Designing a nanobody against a muconolactone isomerase domain protein

A tryptophan, with its broad, flat indole ring, was the most distinctive residue of the site studied here. It sat in a loop of the target, a muconolactone isomerase domain-containing protein from Intrasporangiaceae. All structures and effects on binding described here came from computational prediction, and none was measured in the laboratory.

The target sequence was: MKVLAISSNIGDTSALLADEAAEVDDLVRRGIALQVLVKADWSGAALLLEVPDLETARATVVALPIAAHGLTRFELTPVVEVPTPGSGDAGRAAEPRGHAG

The starting nanobody was: QVKLEESGGGLVQAGGSLRLSCAASGRTSSLVQVGWFRQTPGKERELVAAILLSIGSTHYADSVKGRFTISRDNAKSTVYLQMNSLKPEDTAVYYCAAGEEPLLFDYWGPGTQVTVSS

Here is the predicted structure of the unmutated complex.
């Protein structure tokens, strides 16, 4: 199933961003994170996850360094992809690029 | 492939200024973000500043806000870190890093030493 995980940072994440980047890169390589996005104001991130269930999605994001240190909060929303005509930019439901933040 | 090279590090008195440069070469059109990290002995690397290349949005660690400024040139192949009002605690190896996806830093420079004496 696909889960949209959106984070909102609570404090300064700067000391953890290198470790976070490494862990998110691992999730991308394993096919668990399909897209990674950062909020334009740097206040958080969005991950599109491919996981068996919502429990796995939760376990995945709370293990990321920033969340594990209590410096961000994730909101999890199960989603389905809506097919778009021609697979172009027109008519697609937002295909998020997300990442841990 | 992208290659990153830092320059502008060195020894400076407290209260002084340095400007670091990060030159990117190779397939740089795929980069979406550049960041400066620093590392002191016995500590993990920390983000100092970052920029989203598409919109120019910047982010700073709390410890450097108001003193450091990240910017890029018009050619968008070089990113700078202007470091003002330097303190001894700013002493570190500074790394330029870049990524092709947000919050991912796949490319790293070799680092440049900044030493701030009291």
């Amino acid at each position: 199933m696909k889960v949209l995980a959106i984070s909102s940072n609570i404090g300064d994440t700067s000391a953890l961003l290198a470790d976070e980047a490494a862990e998110v890169d691992d999730l991308v390589r394993r096919g668990i994170a399909l897209q990674v996005l950062v909020k334009a104001d740097w206040s958080g991130a969005a991950l599109l996850l491919e996981v068996p269930d919502l429990e796995t999605a939760r376990a995945t994001v709370v293990a990321l360094p920033i969340a594990a240190h209590g410096l961000t909060r994730f909101e999890l929303t199960p989603v389905v992809e809506v097919p778009t005509p021609g697979s172009g930019d027109a008519g697609r439901a937002a295909e998020p690029r997300g990442h841990a933040g | 492939q992208v290659k990153l090279e830092e320059s502008g590090g060195g020894l400076v008195q407290a209260g002084g200024s340095l400007r670091l440069s990060c030159a990117a070469s190779g397939r740089t059109s795929s980069l979406v973000q550049v960041g400066w990290f620093r590392q002191t002995p016995g500590k993990e690397r920390e983000l100092v500043a970052a920029i989203l290349l598409s919109i120019g949005s910047t982010h700073y660690a709390d410890s450097v806000k108001g003193r450091f400024t990240i910017s890029r040139d018009n050619a968008k192949s070089t990113v700078y870190l202007q470091m003002n009002s330097l303190k001894p605690e700013d002493t570190a190896v500074y790394y330029c890093a870049a990524g092709e996806e947000p919050l991912l830093f796949d490319y790293w420079g070799p680092g440049t030493q900044v030493t701030v004496s009291s």

Residues were numbered sequentially along each chain, without an antibody numbering scheme. The starting nanobody, which could not be placed on the target with confidence, served as the first lead, and each design was built on and compared with the current lead.

The first design combined L52F in CDR2 with L104H in CDR3, and it ranked far higher than the start. A defined complex emerged, in which the binder's Phe52 lay against Val38, Ala40 and Trp42 of the target, while its His104 formed a hydrogen bond to Asp25 on a target helix. An aromatic ring suits such a nonpolar patch, and histidine can donate a hydrogen bond to a carboxylate, which leucine cannot. The credit could not be divided between the mutations, and both were carried forward.

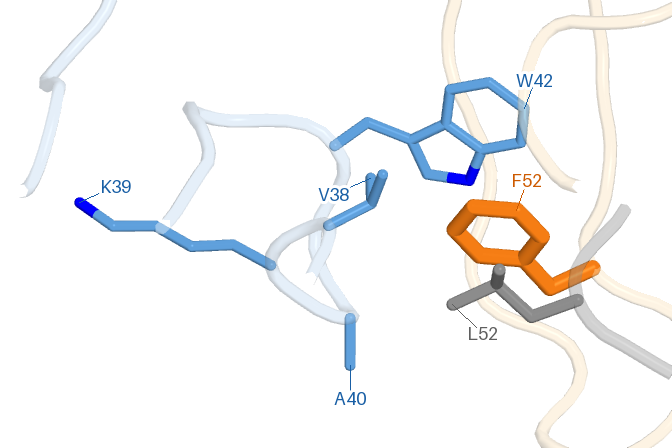
The L52F mutation, with the old side chain in gray, the new one in orange, and target residues Val38, Lys39, Ala40 and Trp42 in blue. Here and below, any dashes link polar atoms that lie close in one sampled model; only those that persist from model to model count as bonds in the text.

The A50G mutation in CDR2 brought a large predicted loss. In the current lead, the methyl group of Ala50 rested against the target's Trp42, and with glycine the nanobody had no reliable placement. Removing that methyl group and loosening the backbone may both have contributed.

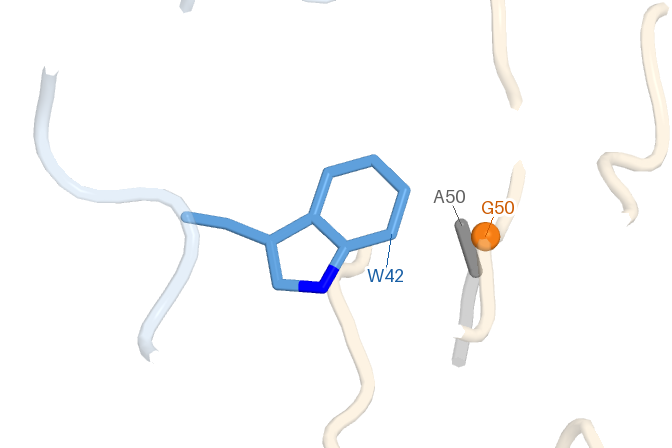
The A50G mutation beside target residue Trp42.

A50L, at the same position, ranked far lower than the current lead. Leucine offered more nonpolar surface to the target's Trp42, yet no convincing complex formed. Taken with the glycine result, this suggested a space that fitted a methyl group and little more. Ala50 was retained.

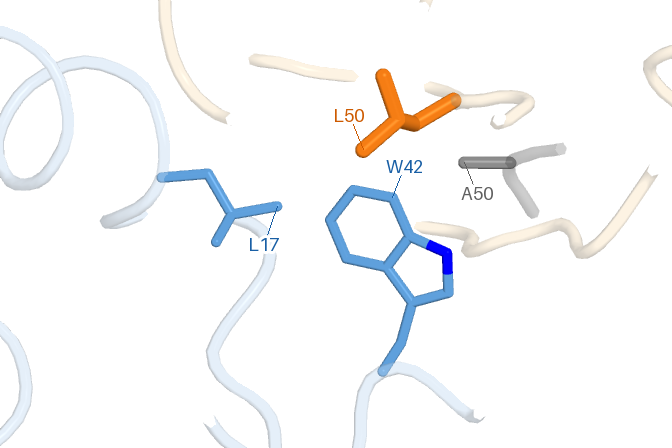
The A50L mutation with target residues Leu17 and Trp42.

In CDR1, Q33R was predicted to destabilize the complex greatly. The binder's Gln33 had only grazed the target's Trp42, but with arginine the binding arrangement became uncertain. So faint a contact did not explain the loss, although a long, charged side chain may have been hard to accommodate beside the indole. The mutation was dropped.

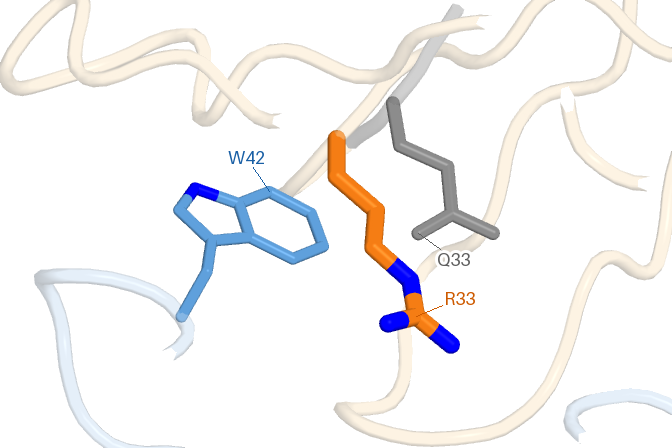
The Q33R mutation near target residue Trp42.

L103Y in CDR3 produced a large predicted gain. Leu103 had touched the target's Val38, whereas Tyr103 kept that contact and also reached Leu17 and Trp42. The larger ring probably helped by joining a helix, a strand and a loop of the target into one continuous contact surface. This design became the current lead, carrying L52F, L103Y and L104H.

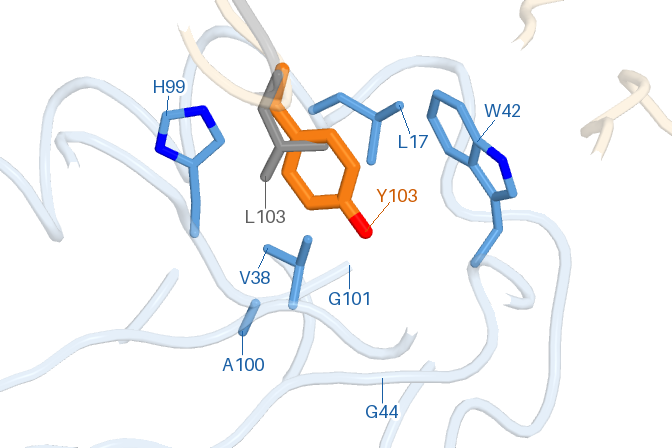
The L103Y mutation among target residues including Leu17, Val38, Trp42 and Gly44.

A design pairing F52D in CDR2 with P102M in CDR3 ranked far lower. The binder's Phe52 had covered Val38, Ala40 and Trp42 of the target, and its Pro102 had also leaned on Val38. After the mutations, the nanobody could not be positioned reliably. A charge on the nonpolar patch and the loss of proline's rigidity were both plausible causes, which this design could not separate. Neither mutation was kept.

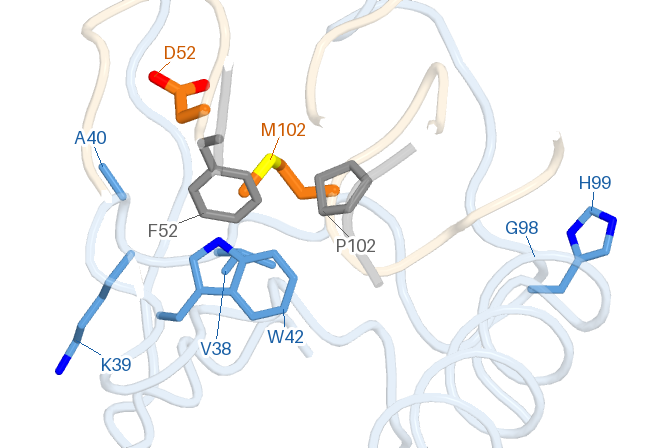
The F52D and P102M mutations with target residues including Val38, Lys39, Ala40 and Trp42.

S57F in CDR2 was predicted to destabilize the complex. Ser57 had hydrogen bonded through its side chain to the backbone of the target's Ala40, and through its own backbone to Trp42. Phenylalanine preserved the bond to Trp42 and lay against the target's Ala40 and Asp41, but it had no hydroxyl for the other bond. The added surface apparently did not repay that loss, and serine stayed.

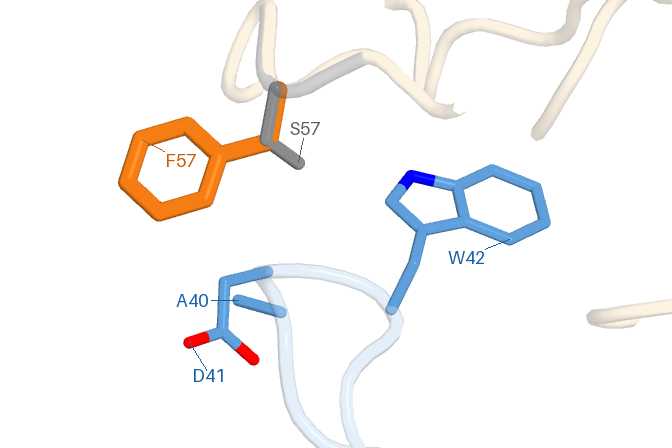
The S57F mutation with target residues Ala40, Asp41 and Trp42.

The I55M mutation, also in CDR2, ranked lower than the current lead. Ile55 had just brushed the target's Ala40, and methionine made fuller contact with it, so the contacts did not account for the result. One possibility was the cost of ordering a more flexible side chain. Ile55 was kept.

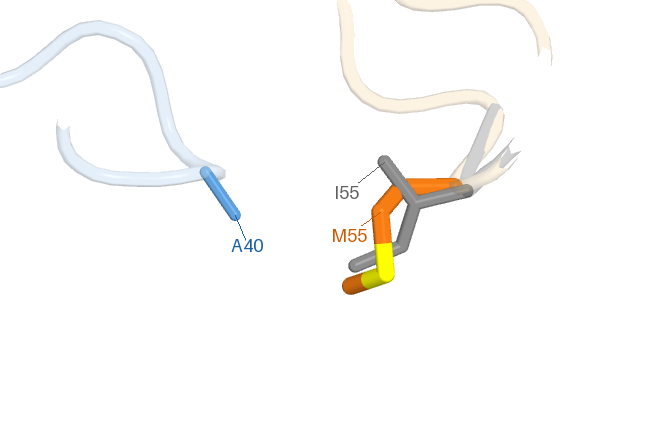
The I55M mutation beside target residue Ala40.

Together, F52E and H59K in CDR2 gave a large predicted loss. Glu52 still touched the target's Trp42 but gave up the contacts that phenylalanine had made with Val38 and Ala40. His59 had hydrogen bonded to the target's Ser14 and rested against Trp42, while Lys59 touched both and bonded to Thr13 instead. The nanobody also shifted, bringing its Gln33 into fuller contact with Trp42. Poorer coverage of the nonpolar patch was a likely cause, though the effect of lysine was not isolated. The lead was unchanged.

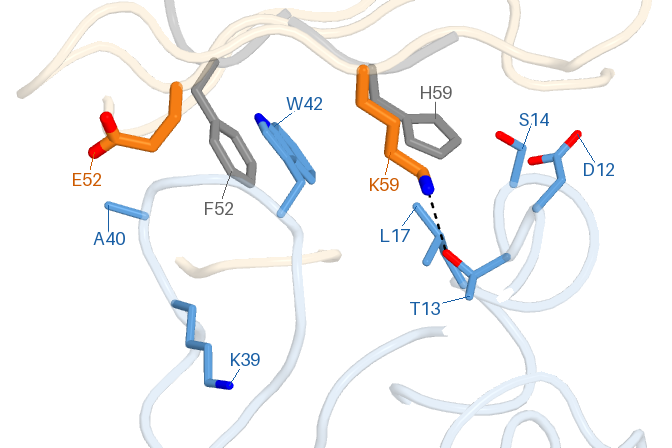
The F52E and H59K mutations with target residues including Thr13, Ser14, Ala40 and Trp42.

F52N, made alone, ranked far lower. The ring's contacts with the target's Val38, Ala40 and Trp42 gave way to an ill-defined complex. Because asparagine is neutral, an unwelcome charge could not be the whole explanation at this position, and the missing ring itself seemed to matter. Phe52 remained.

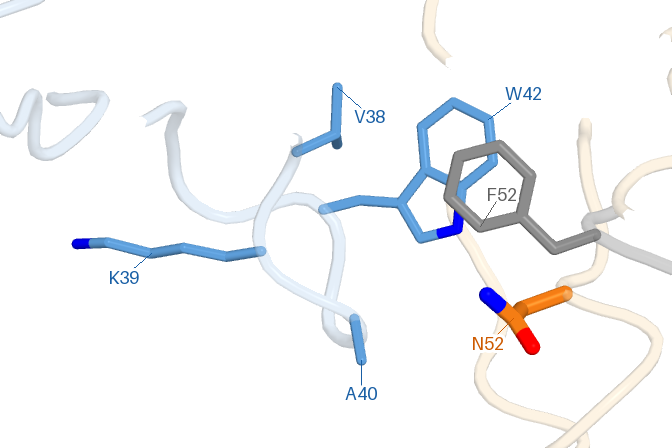
The F52N mutation with target residues Val38, Lys39, Ala40 and Trp42.

The combination of F52T with E101Q in CDR3 was predicted to destabilize the complex severely. The binder's Glu101 had sat near the target's Asp25, and glutamine should have eased the repulsion between those negative charges. Threonine, however, offered much less surface than phenylalanine, and no dependable binding arrangement was found. Any benefit of Gln101 could have been masked, and both mutations were discarded.

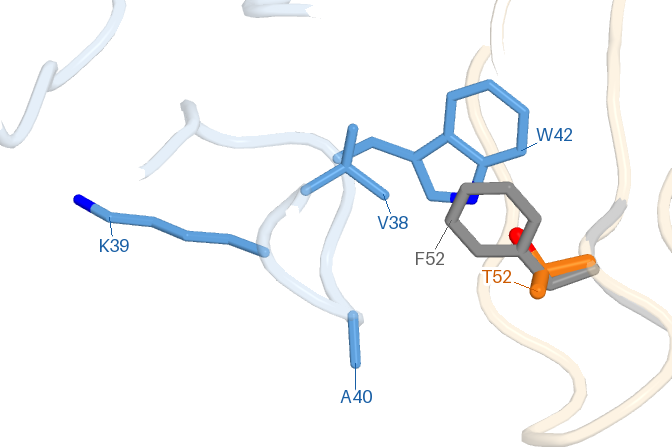
The F52T mutation, laid onto the earlier design's pose, with target residues Val38, Lys39, Ala40 and Trp42.

F52D by itself led to a large predicted loss. With a short carboxylate replacing the ring over the target's Val38, Ala40 and Trp42, the nanobody again lacked a clear placement, and the mutation was set aside. F52D was thus sufficient to explain the earlier result with P102M, leaving the effect of that methionine unknown.

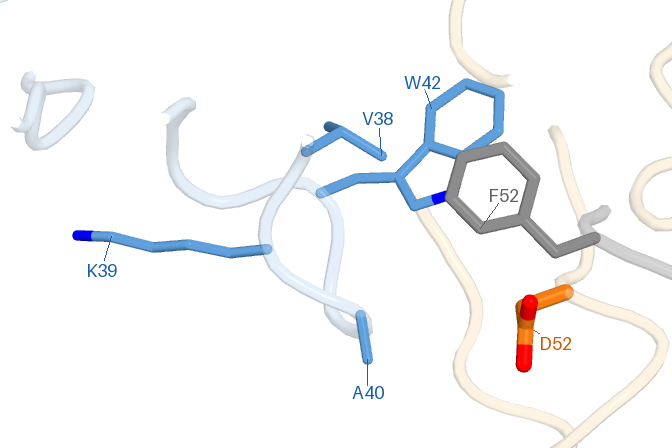
The F52D mutation with target residues Val38, Lys39, Ala40 and Trp42.

The design carrying F52I ranked far below the current lead. Isoleucine kept the position hydrophobic, yet it did not sustain a well-defined complex. The target's Val38, Ala40 and Trp42 therefore appeared to favor the reach and flat face of an aromatic ring over a branched aliphatic chain. Phenylalanine was again retained.

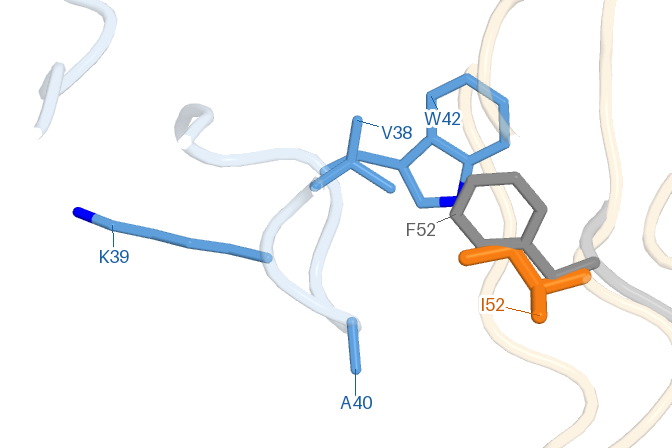
The F52I mutation with target residues Val38, Lys39, Ala40 and Trp42.

A50I together with E101W was predicted to destabilize the complex strongly. These mutations replaced the methyl group against the target's Trp42 and the negative charge near its Asp25 with much bulkier groups, and the nanobody's position became uncertain. Crowding at position 50 would agree with the A50L result, but the new tryptophan could also have contributed. Neither was adopted.

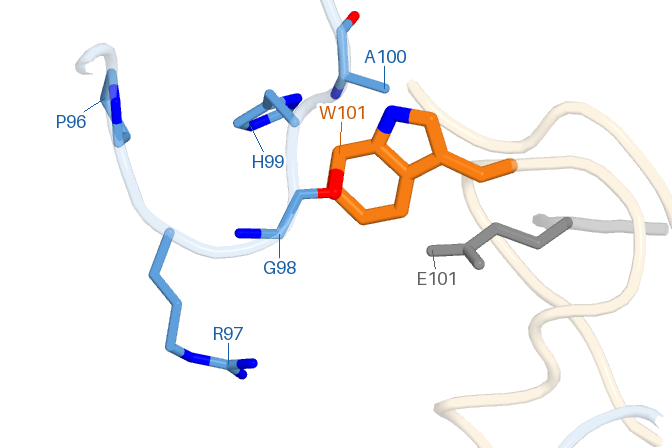
The E101W mutation with target residues Pro96, Arg97, Gly98, His99 and Ala100.

The neighboring CDR2 mutations S57K and T58I resulted in a large predicted loss. Ser57 had supplied hydrogen bonds to the target's Ala40 and Trp42, while Thr58 had only skimmed Trp42. The new design yielded no trustworthy complex and was not pursued. Loss of the serine hydroxyl may have played a part, but the drop exceeded that of S57F, suggesting a further cost from lysine, isoleucine or both.

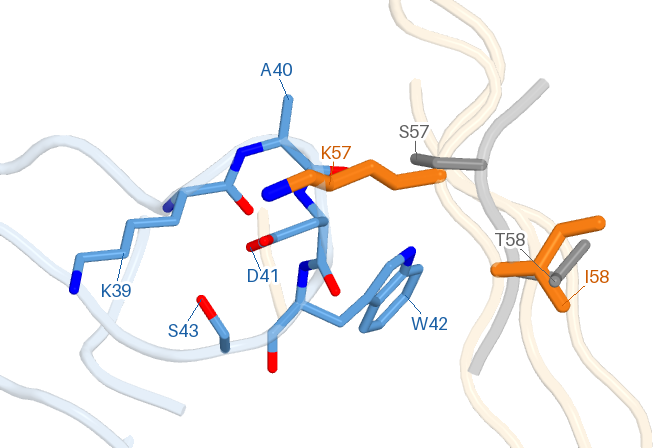
The S57K and T58I mutations, laid onto the earlier design's pose, with target residues Lys39 through Ser43.

A design with I55M and S57M ranked lower. Met55 again made closer contact with the target's Ala40 than isoleucine had. Met57 behaved much like Phe57, touching Ala40 and Asp41 and keeping the backbone bond to Trp42 while losing the hydrogen bond to Ala40. Since I55M alone had also ranked lower, the share due to S57M was unclear. The current lead stood.

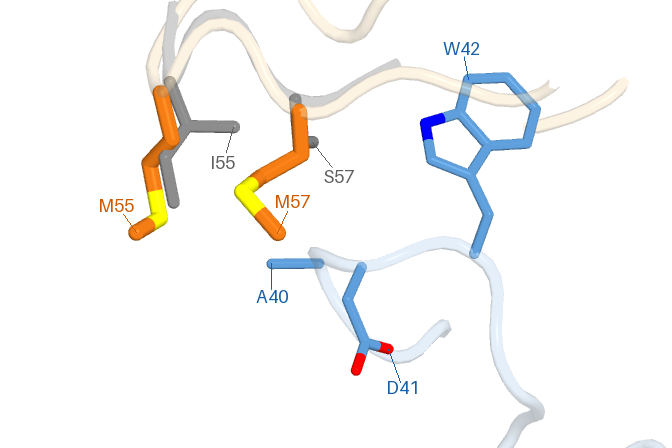
The I55M and S57M mutations with target residues Ala40, Asp41 and Trp42.

Q33N in CDR1 was predicted to stabilize the complex. Asparagine, like the glutamine before it, made only glancing contact with the target's Trp42, so the contacts offered no explanation. A preference for a shorter side chain would fit both this gain and the loss with arginine, but that remained an inference. The mutation was carried forward.

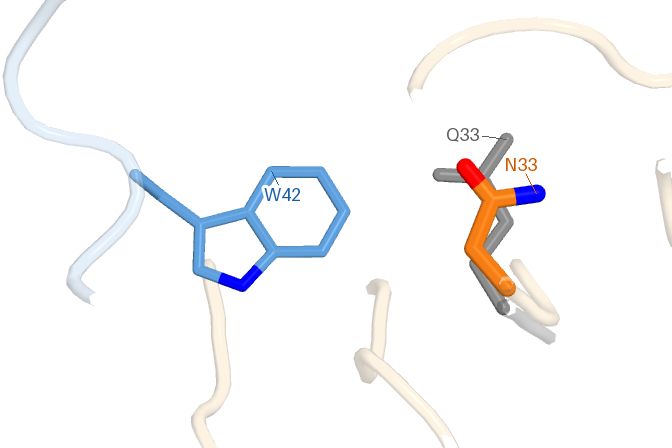
The Q33N mutation near target residue Trp42.

The best design overall carried Q33N, L52F, L103Y and L104H. It ranked far higher than the starting nanobody, and its interface was predicted with confidence.

Its sequence was: QVKLEESGGGLVQAGGSLRLSCAASGRTSSLVNVGWFRQTPGKERELVAAIFLSIGSTHYADSVKGRFTISRDNAKSTVYLQMNSLKPEDTAVYYCAAGEEPYHFDYWGPGTQVTVSS

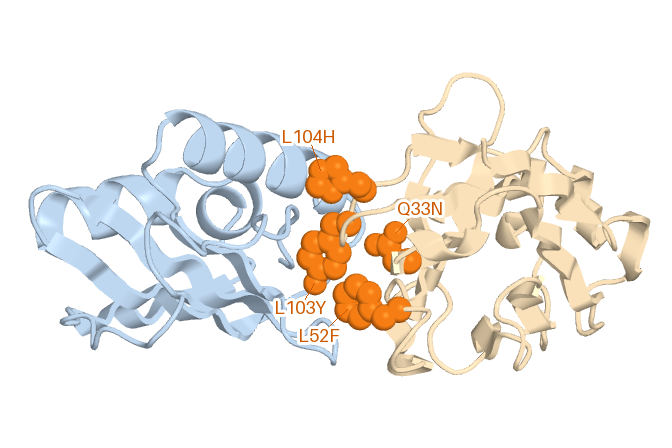
The whole final complex, with the target in pale blue, the binder in pale orange, and the side chains that differ from the start as orange spheres.

In sum, the predictions favored a binder that surrounded the target's Trp42 and covered the nearby Leu17, Val38 and Ala40. Aromatic rings suited binder positions 52 and 103, as phenylalanine and tyrosine respectively, and position 50 called for the small methyl group of alanine. The binder's Pro102 added contact with Val38, and its framework Leu47 met the target's Ser14 and Leu17. Around this core, the favored design placed hydrogen bonding side chains: Ser57 to the backbone of the target's Ala40, His59 to its Ser14, and His104 to its Asp25. A short amide was preferred at binder position 33.

The changes to avoid, by the same predictions, were polar, charged or branched aliphatic replacements for Phe52, glycine or a bulky residue at position 50, arginine at 33, methionine at 55, and larger side chains that sacrificed the hydroxyl at 57. Like charges remained close where the binder's Glu101 approached the target's Asp25, and where its framework Asp62 made a backbone hydrogen bond to the target's Asp12. No design tested the removal of either charge alone, so the predictions left open whether doing so would help.